# Fitting a minibinder to a Burkholderia tetratricopeptide repeat protein

Hydrophobic side chains gain from leaving water, while charged ones pay a price unless they find a partner. This site, on a tetratricopeptide repeat protein from Burkholderia, mixes both kinds on a largely helical surface, so a binder must cover the nonpolar parts while accommodating the arginines and acids around them. Every structure and change in binding described here is a computer prediction, with nothing measured.

Target sequence: MQTTIVEAEPSRPDHDALARWRRSITWGNRAFDERDYPSAIAHYDAAVSTAESMYGRLDDAEAGTAAWVVAHHNLADTYERLGRDCDQCRHLCAAHARLCDTMNRRGLPIRWQAAAQRHCRRTYAELTHFAARHPDDEAAREACQLGAAGATQGLPRQ

Starting binder, 74 residues: MTMTREELIEEFGRKVREHLARLYGGPSPDAELDAILEDVRAGRGDRAFVSLSSLTSRRIVRQFDAMEARREAQ

Computed backbone of the complex, before any changes:
């Protein structure tokens, strides 16, 4: 199972996926700025799908983690503009929960756990901001509690 | 007026710093931005784009693509 010695270049699937993610974000941002929110959602959804395919697999854990968070937060922003609070909450929760899961998962390389820890401050801040504006949203409250310990002092909710 | 490729990168960096200072009013994430600009200089534009998208607003991220297009036209 020895890897080849040719490690100077990233794998082609990884390179293609990041470029595809970037194109989706670029088109989503354009649509968002033009207030074409249905189109922005479609493009950002594509970015989420691409980020899903990279998560836990990309050599660059920081980029893969950022791609996941950015795509979901852009969707959350778009749903906020549409007044779709449930959809906004779902994406803020998805962004944060994945990072918390990564920090607790023993099977992923350390670099993924470290990247999740660095990014979870942002996902926690966005989720707590939303929860403060929606005190009756139990899903948001539960997601905030899941990540409140930061690096999870080894106290998963179970 | 013709700007060199490096001058375009420096102009963009100044725009981002001004935006972040206006938005937060506090210390700028200068180290993070410097790393992004180094990725641009090294030809790692997709990597810089991801980091920038995490760091700042969609409007600034769109200006990044415009800056890269101007650099490639050199």
């Amino acid at each position: 199972m020895q890897t080849t010695i040719v490690e100077a270049e990233p794998s082609r699937p990884d390179h293609d996926a990041l470029a595809r993610w970037r194109r989706s974000i670029t088109w989503g941002n354009r649509a968002f700025d033009e207030r074409d929110y249905p189109s922005a959602i479609a493009h950002y959804d594509a970015a989420v799908s691409t980020a899903e395919s990279m998560y836990g697999r990309l050599d660059d854990a920081e980029a893969g983690t950022a791609a996941w968070v950015v795509a979901h937060h852009n969707l959350a922003d778009t749903y906020e503009r549409l007044g779709r609070d449930c959809d906004q909450c779902r994406h803020l929760c998805a962004a944060h929960a994945r990072l918390c899961d990564t920090m607790n998962r023993r099977g992923l390389p350390i670099r993924w756990q470290a990247a999740a820890q660095r990014h979870c401050r942002r996902t926690y801040a966005e989720l707590t901001h939303f929860a403060a504006r929606h005190p009756d949203d139990e899903a948001a409250r539960e997601a905030c509690q899941l990540g409140a310990a930061g690096a999870t002092q080894g106290l998963p909710r179970q | 007026m013709t700007m060199t490729r490096e001058e375009l990168i420096e102009e963009f960096g100044r725009k981002v710093r001004e935006h972040l200072a206006r938005l937060y009013g506090g210390p700028s994430p200068d180290a993070e931005l410097d790393a992004i600009l180094e990725d641009v200089r090294a030809g790692r534009g997709d990597r810089a784009f991801v980091s920038l998208s995490s760091l700042t607003s969609r409007r600034i991220v769109r200006q990044f693509d415009a800056m890269e297009a101007r650099r490639e036209a050199q």

The binder approaches through helices 3 and 4. On helix 3, Phe49 and Val50 cover the target's nonpolar patch around Trp21, while Asp46 and Arg47 pair with target Arg22 and Asp60. Helix 4 offers mainly charged side chains. Each candidate makes two substitutions in the incumbent, the best design so far, so their separate effects remain uncertain. All substitutions are in the binder.

## The charged contacts of helices 3 and 4

If Phe64Tyr and Asp65Ser were made, binding would probably be severely compromised. Asp65 forms a salt bridge with target Arg22 and a hydrogen bond with target Thr26, whereas Phe64 only grazes that arginine. Serine is shorter and uncharged, which could explain the loss, but the candidate has no reliable pose to inspect.

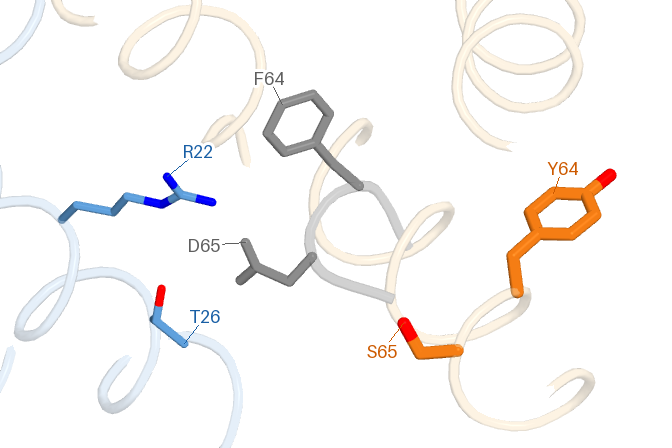
Asp65Ser and Phe64Tyr are laid onto the earlier pose near target Arg22 and Thr26, with old side chains gray, new ones orange and target residues blue. Dashes in these pictures mark polar contacts in a single prediction; some don't hold up in repeat predictions, and the text doesn't count them.

The Arg47Glu and Glu68Val candidate is predicted to bind far less tightly than the incumbent. Both original residues make salt bridges, Arg47 to target Asp60 and Glu68 to target Arg22. No convincing complex emerges, plausibly because an acid would now face an acid and valine cannot pair with a charge.

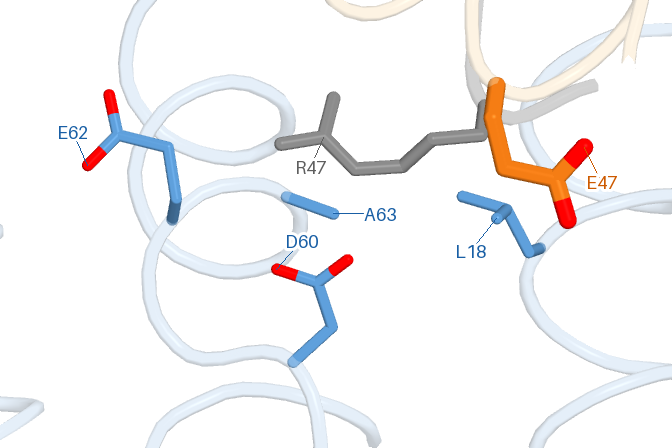
Arg47Glu is laid onto the earlier pose beside target Asp60, Glu62 and Ala63.

If Ser51Met and Asp65Glu are tested, they should come out ahead of the incumbent. Ser51, on helix 3, has no lasting contact, but the longer methionine packs against target Glu62. Glu65 keeps the Arg22 salt bridge without the Thr26 hydrogen bond. Binder Val50 also gains target Ala67, while Arg47 leaves target Ala63. Extra packing may explain the gain, and both substitutions are carried forward.

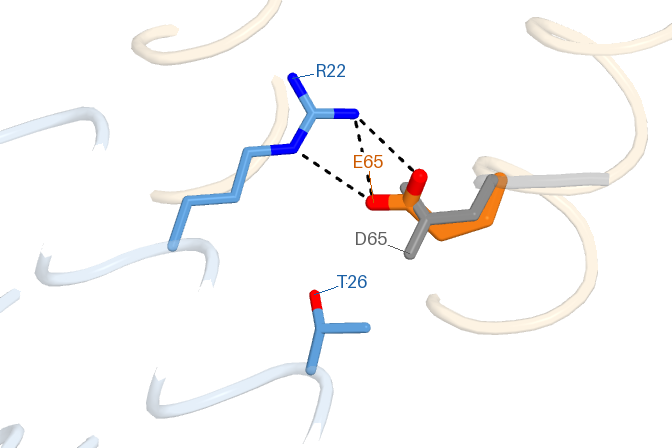
Asp65Glu is shown with target Arg22 and Thr26.

The computed affinity with Tyr24Phe and Arg47Phe trails the incumbent's by a wide margin. Tyr24, on helix 1, only brushes target Arg122. The likelier cause is trading Arg47's salt bridge for a ring that cannot satisfy target Asp60, though the model finds no dependable pose to confirm it.

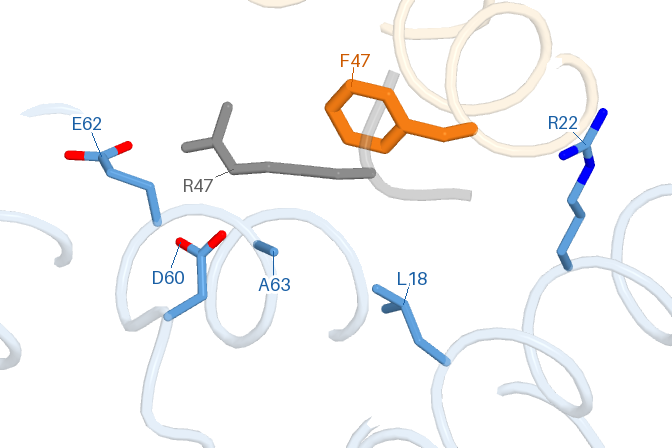
Arg47Phe is laid onto the earlier pose near target Leu18, Asp60, Glu62 and Ala63.

Arg58Lys with Phe64Trp is predicted to harm binding. On helix 4, Arg58 packs against target Asn29 and Phe32, hydrogen-bonds to Asn74 and pairs with Asp77. Lysine preserves these links, and Trp64 remains as peripheral as phenylalanine. Binder Arg62 gains packing on target Asn29, but Glu68 loses its bridge to Arg22. Arginine's broad, flat tip may fit better than lysine's amine, though the contacts leave the cause unclear.

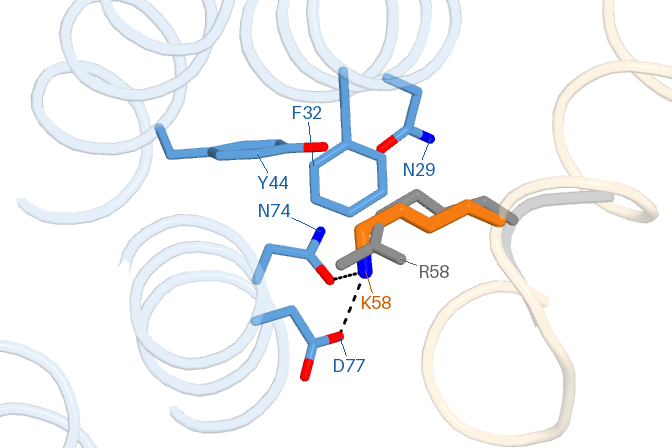
Arg58Lys is shown among target Asn29, Phe32, Asn74 and Asp77.

## The central face of helix 3

Met51Asn and Ser53Thr likely make a much looser binder, and no trustworthy pose is found. Asparagine lacks the long nonpolar chain that Met51 lays against target Glu62. Ser53 already touches target Val70, so threonine's extra methyl group may crowd that spot.

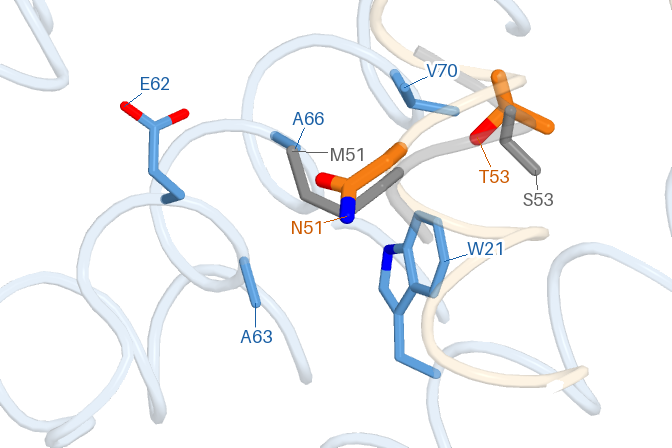
Ser53Thr and Met51Asn are laid onto the earlier pose near target Trp21, Glu62, Ala66 and Val70.

With Ser54Thr and Glu68Asp, binding would probably be badly compromised. Ser54 only skims the target, whereas threonine packs on target Ala66, Val70 and His119, and Asp68 still pairs with Arg22. The binder shifts, however, perhaps to accommodate the branched threonine or the shorter acid. New local contacts need not mean a better overall fit.

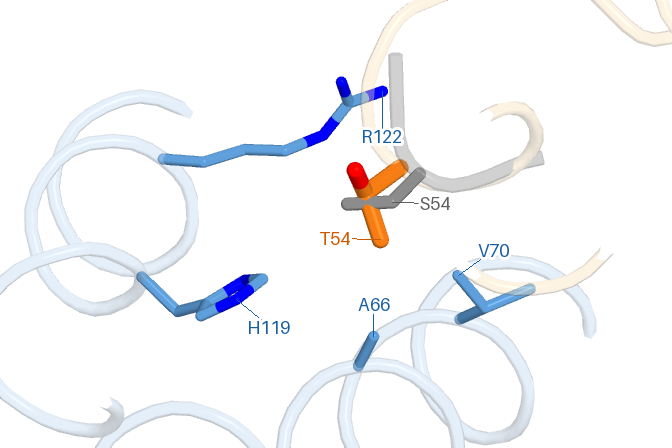
Ser54Thr is shown with target Ala66, Val70, His119 and Arg122.

The modelled complex with Leu23Val and Phe49Leu is less tight than the incumbent's. Neither residue at position 23, on helix 1, makes steady contact. Phe49 spans target Trp21, Arg22 and Ile25, but leucine retains only Arg22. That arginine loses its bonds to the binder's Gly45 backbone and Glu65, which turns to target Thr26, while binder Arg62 gains packing on target Asn29 and Arg30. The cost could come from this rearrangement or from a change within the binder at position 23.

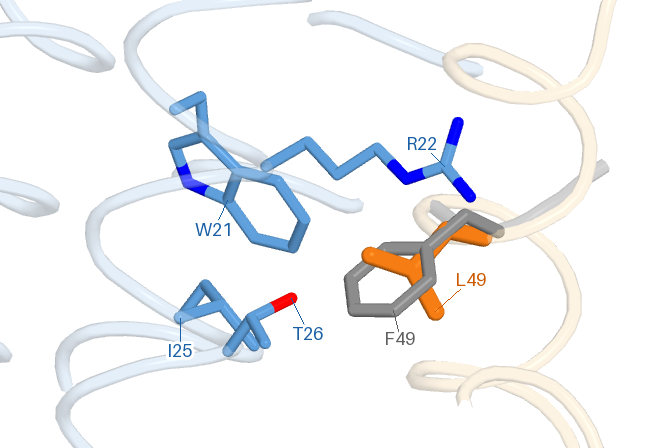
Phe49Leu is shown against target Trp21, Arg22, Ile25 and Thr26.

## Around target Arg22 and Asp60

Val61Ser with Glu65Gln should come out behind the incumbent. On helix 4, serine gives up valine's light touch on target Asn29, and neutral glutamine no longer engages Arg22. The pose shifts: binder Arg59 finds target Glu126, but Arg58 loses target Asn29 and Asn74, and Arg62 loses its bridge to Asp33. The acid may help hold this helix in place.

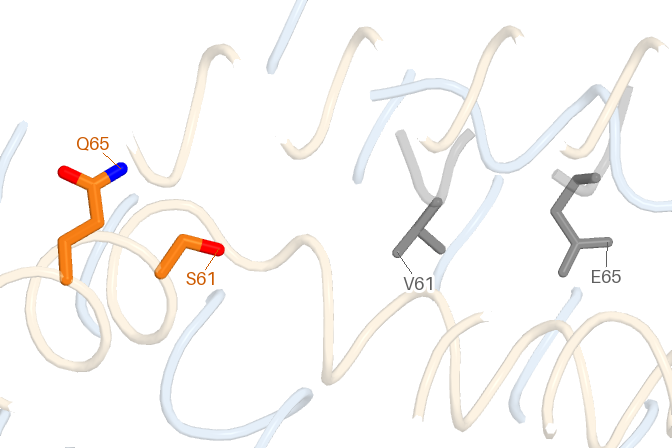
Glu65Gln and Val61Ser are shown with the old binder laid onto the new pose, with no target residue close enough to draw.

The affinity expected from Arg47Pro and Met51Phe falls far short of the incumbent's, and the binder finds no settled pose. Proline removes the charge facing target Asp60 and may distort helix 3. A rigid ring at position 51 may also fit poorly where flexible methionine meets target Glu62.

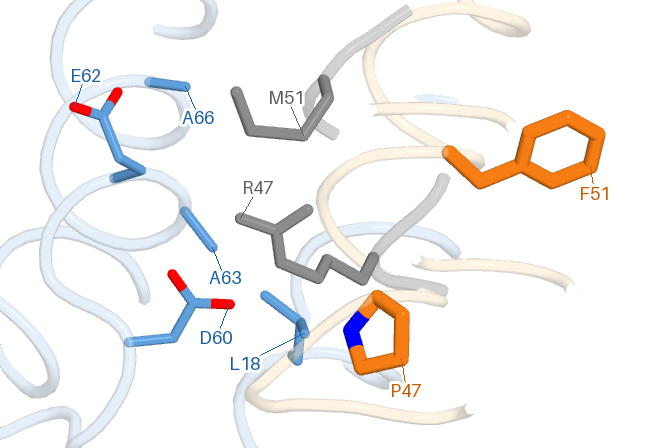
Arg47Pro and Met51Phe are laid onto the earlier pose near target Asp60, Glu62, Ala63 and Ala66.

For predicted binding, Asp46Ser with Thr56Leu is very harmful. Asp46 packs on target Leu18 and Ala19 and pairs with Arg22, whereas serine keeps only Leu18. The binder moves, and Glu65 also loses Arg22. Loop position 56 makes no steady contact in either form, so the missing acid is the more direct explanation, though an effect on the loop remains possible.

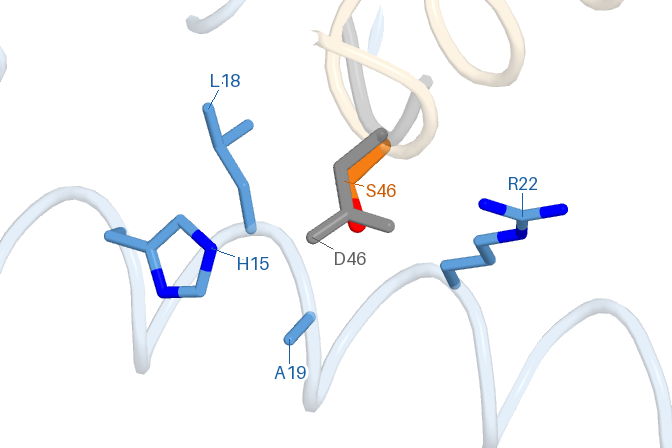
Asp46Ser is shown with target His15, Leu18, Ala19 and Arg22.

Gly45Leu and Arg71Met likely make a tighter binder. Gly45's backbone hydrogen bond to target Arg22 gives way to a glancing leucine contact, Glu65 loses its salt bridge, and neither residue at position 71 engages the target. These contacts do not explain the gain. One possibility is that leucine, which favors helices more than glycine does, steadies helix 3. Both substitutions join the incumbent.

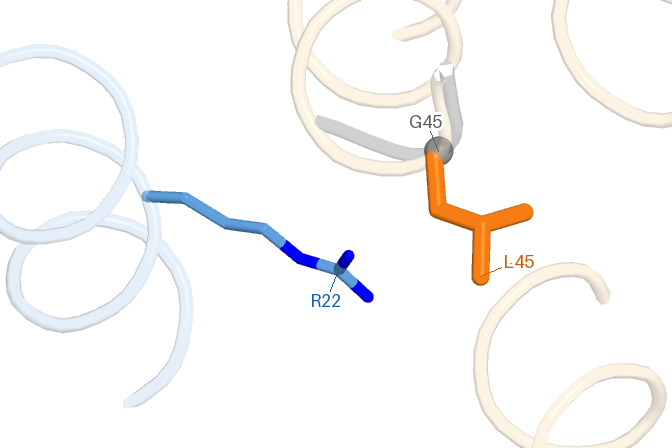
Gly45Leu is shown beside target Arg22.

If Arg47His and Glu65Asp were made, binding would probably suffer. Histidine, mostly neutral, offers target Asp60 a hydrogen bond in place of a salt bridge. Asp65 pairs with target Arg22 where Glu65 now bonds to Thr26, and binder Ser54 gains packing on target Ala66. Keeping a polar link to Asp60 may be why this loss is milder than with the other replacements of Arg47.

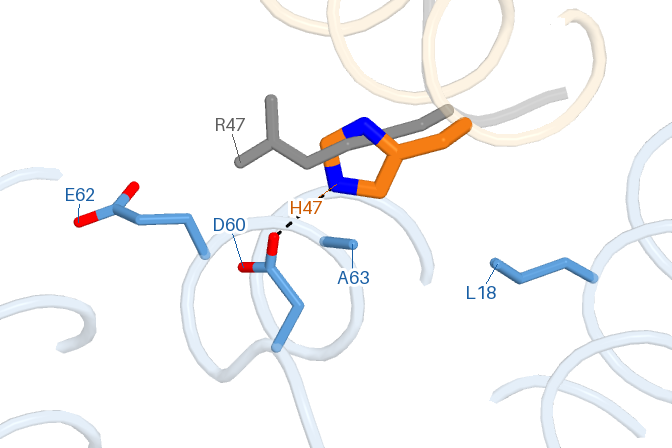
Arg47His is shown with target Asp60, Glu62 and Ala63.

## Near target Ala66 and Val70

The Ser53Asn and Phe64Ile candidate is computed to bind much less tightly than the incumbent. Asparagine still packs on target Val70, while isoleucine loses phenylalanine's faint contact with Arg22. The pose shifts, costing Asp46 its packing on target Arg22 and Arg58 its hydrogen bond to Asn74. As with threonine, position 53 may have too little room for anything larger than serine.

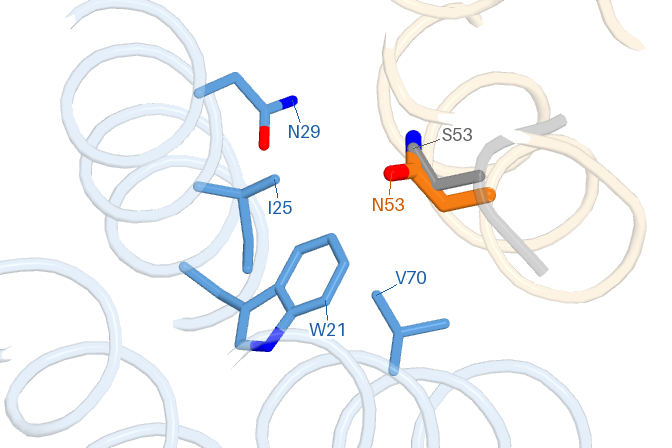
Ser53Asn is shown among target Trp21, Ile25, Asn29 and Val70.

Leu45Phe with Met51Pro should finish far behind the incumbent. Phe45 makes no steady contact, and Pro51 exchanges packing on target Glu62 for faint contacts with Ala66, Val70 and Arg122. In the shifted pose, binder Asp46 and Val50 leave target Leu18, and Arg58 loses its bond to Asn74. Proline lacks a backbone hydrogen-bond donor and may disrupt helix 3.

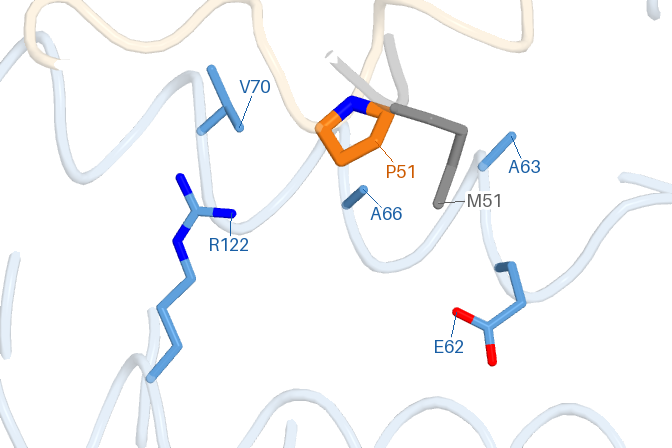
Met51Pro is shown near target Glu62, Ala66, Val70 and Arg122.

## The rim at target Arg30 and Asp33

The predicted affinity with Leu45Gln and Arg62Gln roughly equals the incumbent's, which stays in place. Gln45 grazes target Arg22 just as leucine does. Binder Arg62 pairs with target Asp33 but also sits near the like-charged Arg30, whereas glutamine only brushes Asn29 and Asp33. Losing an attraction and a repulsion together may leave little net change.

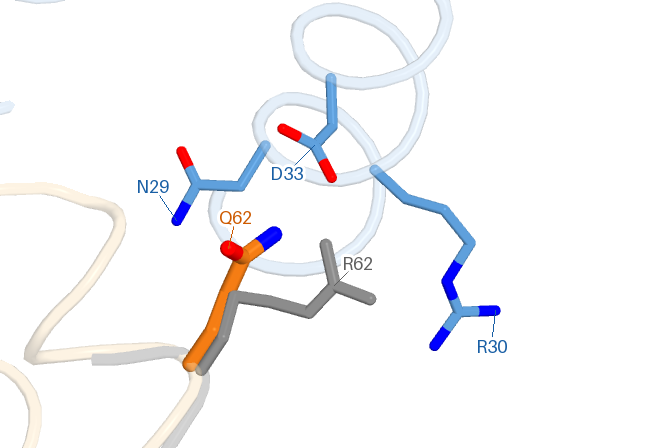
Arg62Gln is shown with target Asn29, Arg30 and Asp33.

Phe49Val with Arg62Asn is predicted to be largely inconsequential, and neither is carried forward. Valine keeps target Arg22 but loses Trp21 and Ile25, and binder Val50 leaves Leu18. Asn62 hydrogen-bonds to target Asp33 without the charge conflict, and Glu65 takes over from Glu68 in pairing with Arg22. These changes may offset one another, so lost aromatic packing need not always cost predicted affinity.

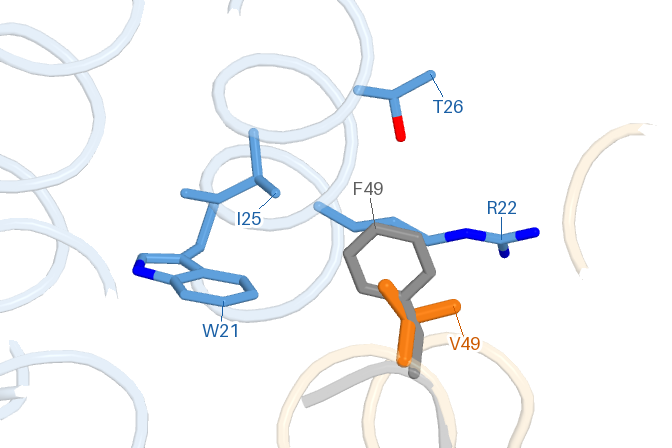
Phe49Val is shown against target Trp21, Arg22, Ile25 and Thr26.

## The interface as a whole

The best design carries Gly45Leu, Ser51Met, Asp65Glu and Arg71Met. It has a confidently modelled interface and is predicted to bind far better than the start.

Final binder sequence: MTMTREELIEEFGRKVREHLARLYGGPSPDAELDAILEDVRAGRLDRAFVMLSSLTSRRIVRQFEAMEARMEAQ

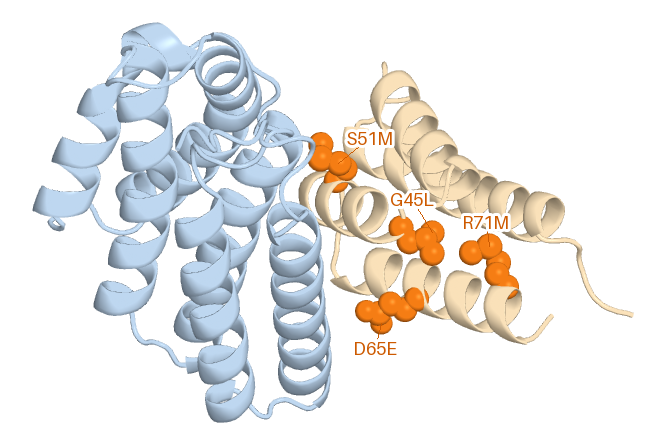
The final complex shows the target in pale blue and the binder in pale orange, with side chains that differ from the start as orange spheres.

The predictions favor complementary charges around a nonpolar center. On the binder, that means Asp46 facing target Arg22, Arg47 facing Asp60, and Arg58 reaching Asn74 and Asp77. Glutamates at binder positions 65 and 68 suit the region around target Arg22 and Thr26, although their individual salt bridges come and go.

In the center, binder Val50, never varied, covers target Leu18, Trp21 and nearby alanines. The favored designs have flexible methionine at position 51 and small serines at 53 and 54. Phe49 gives broad packing, though valine is tolerated alongside Asn62. Position 62 appears to accept neutral amides, and position 45 leucine or glutamine.

The predictions argue against removing the charges at binder positions 46, 47 and 65, enlarging the serines, putting proline in helix 3, or assuming that peripheral Phe64 is freely replaceable. Because all this rests on paired substitutions, each preference for a single position remains an inference.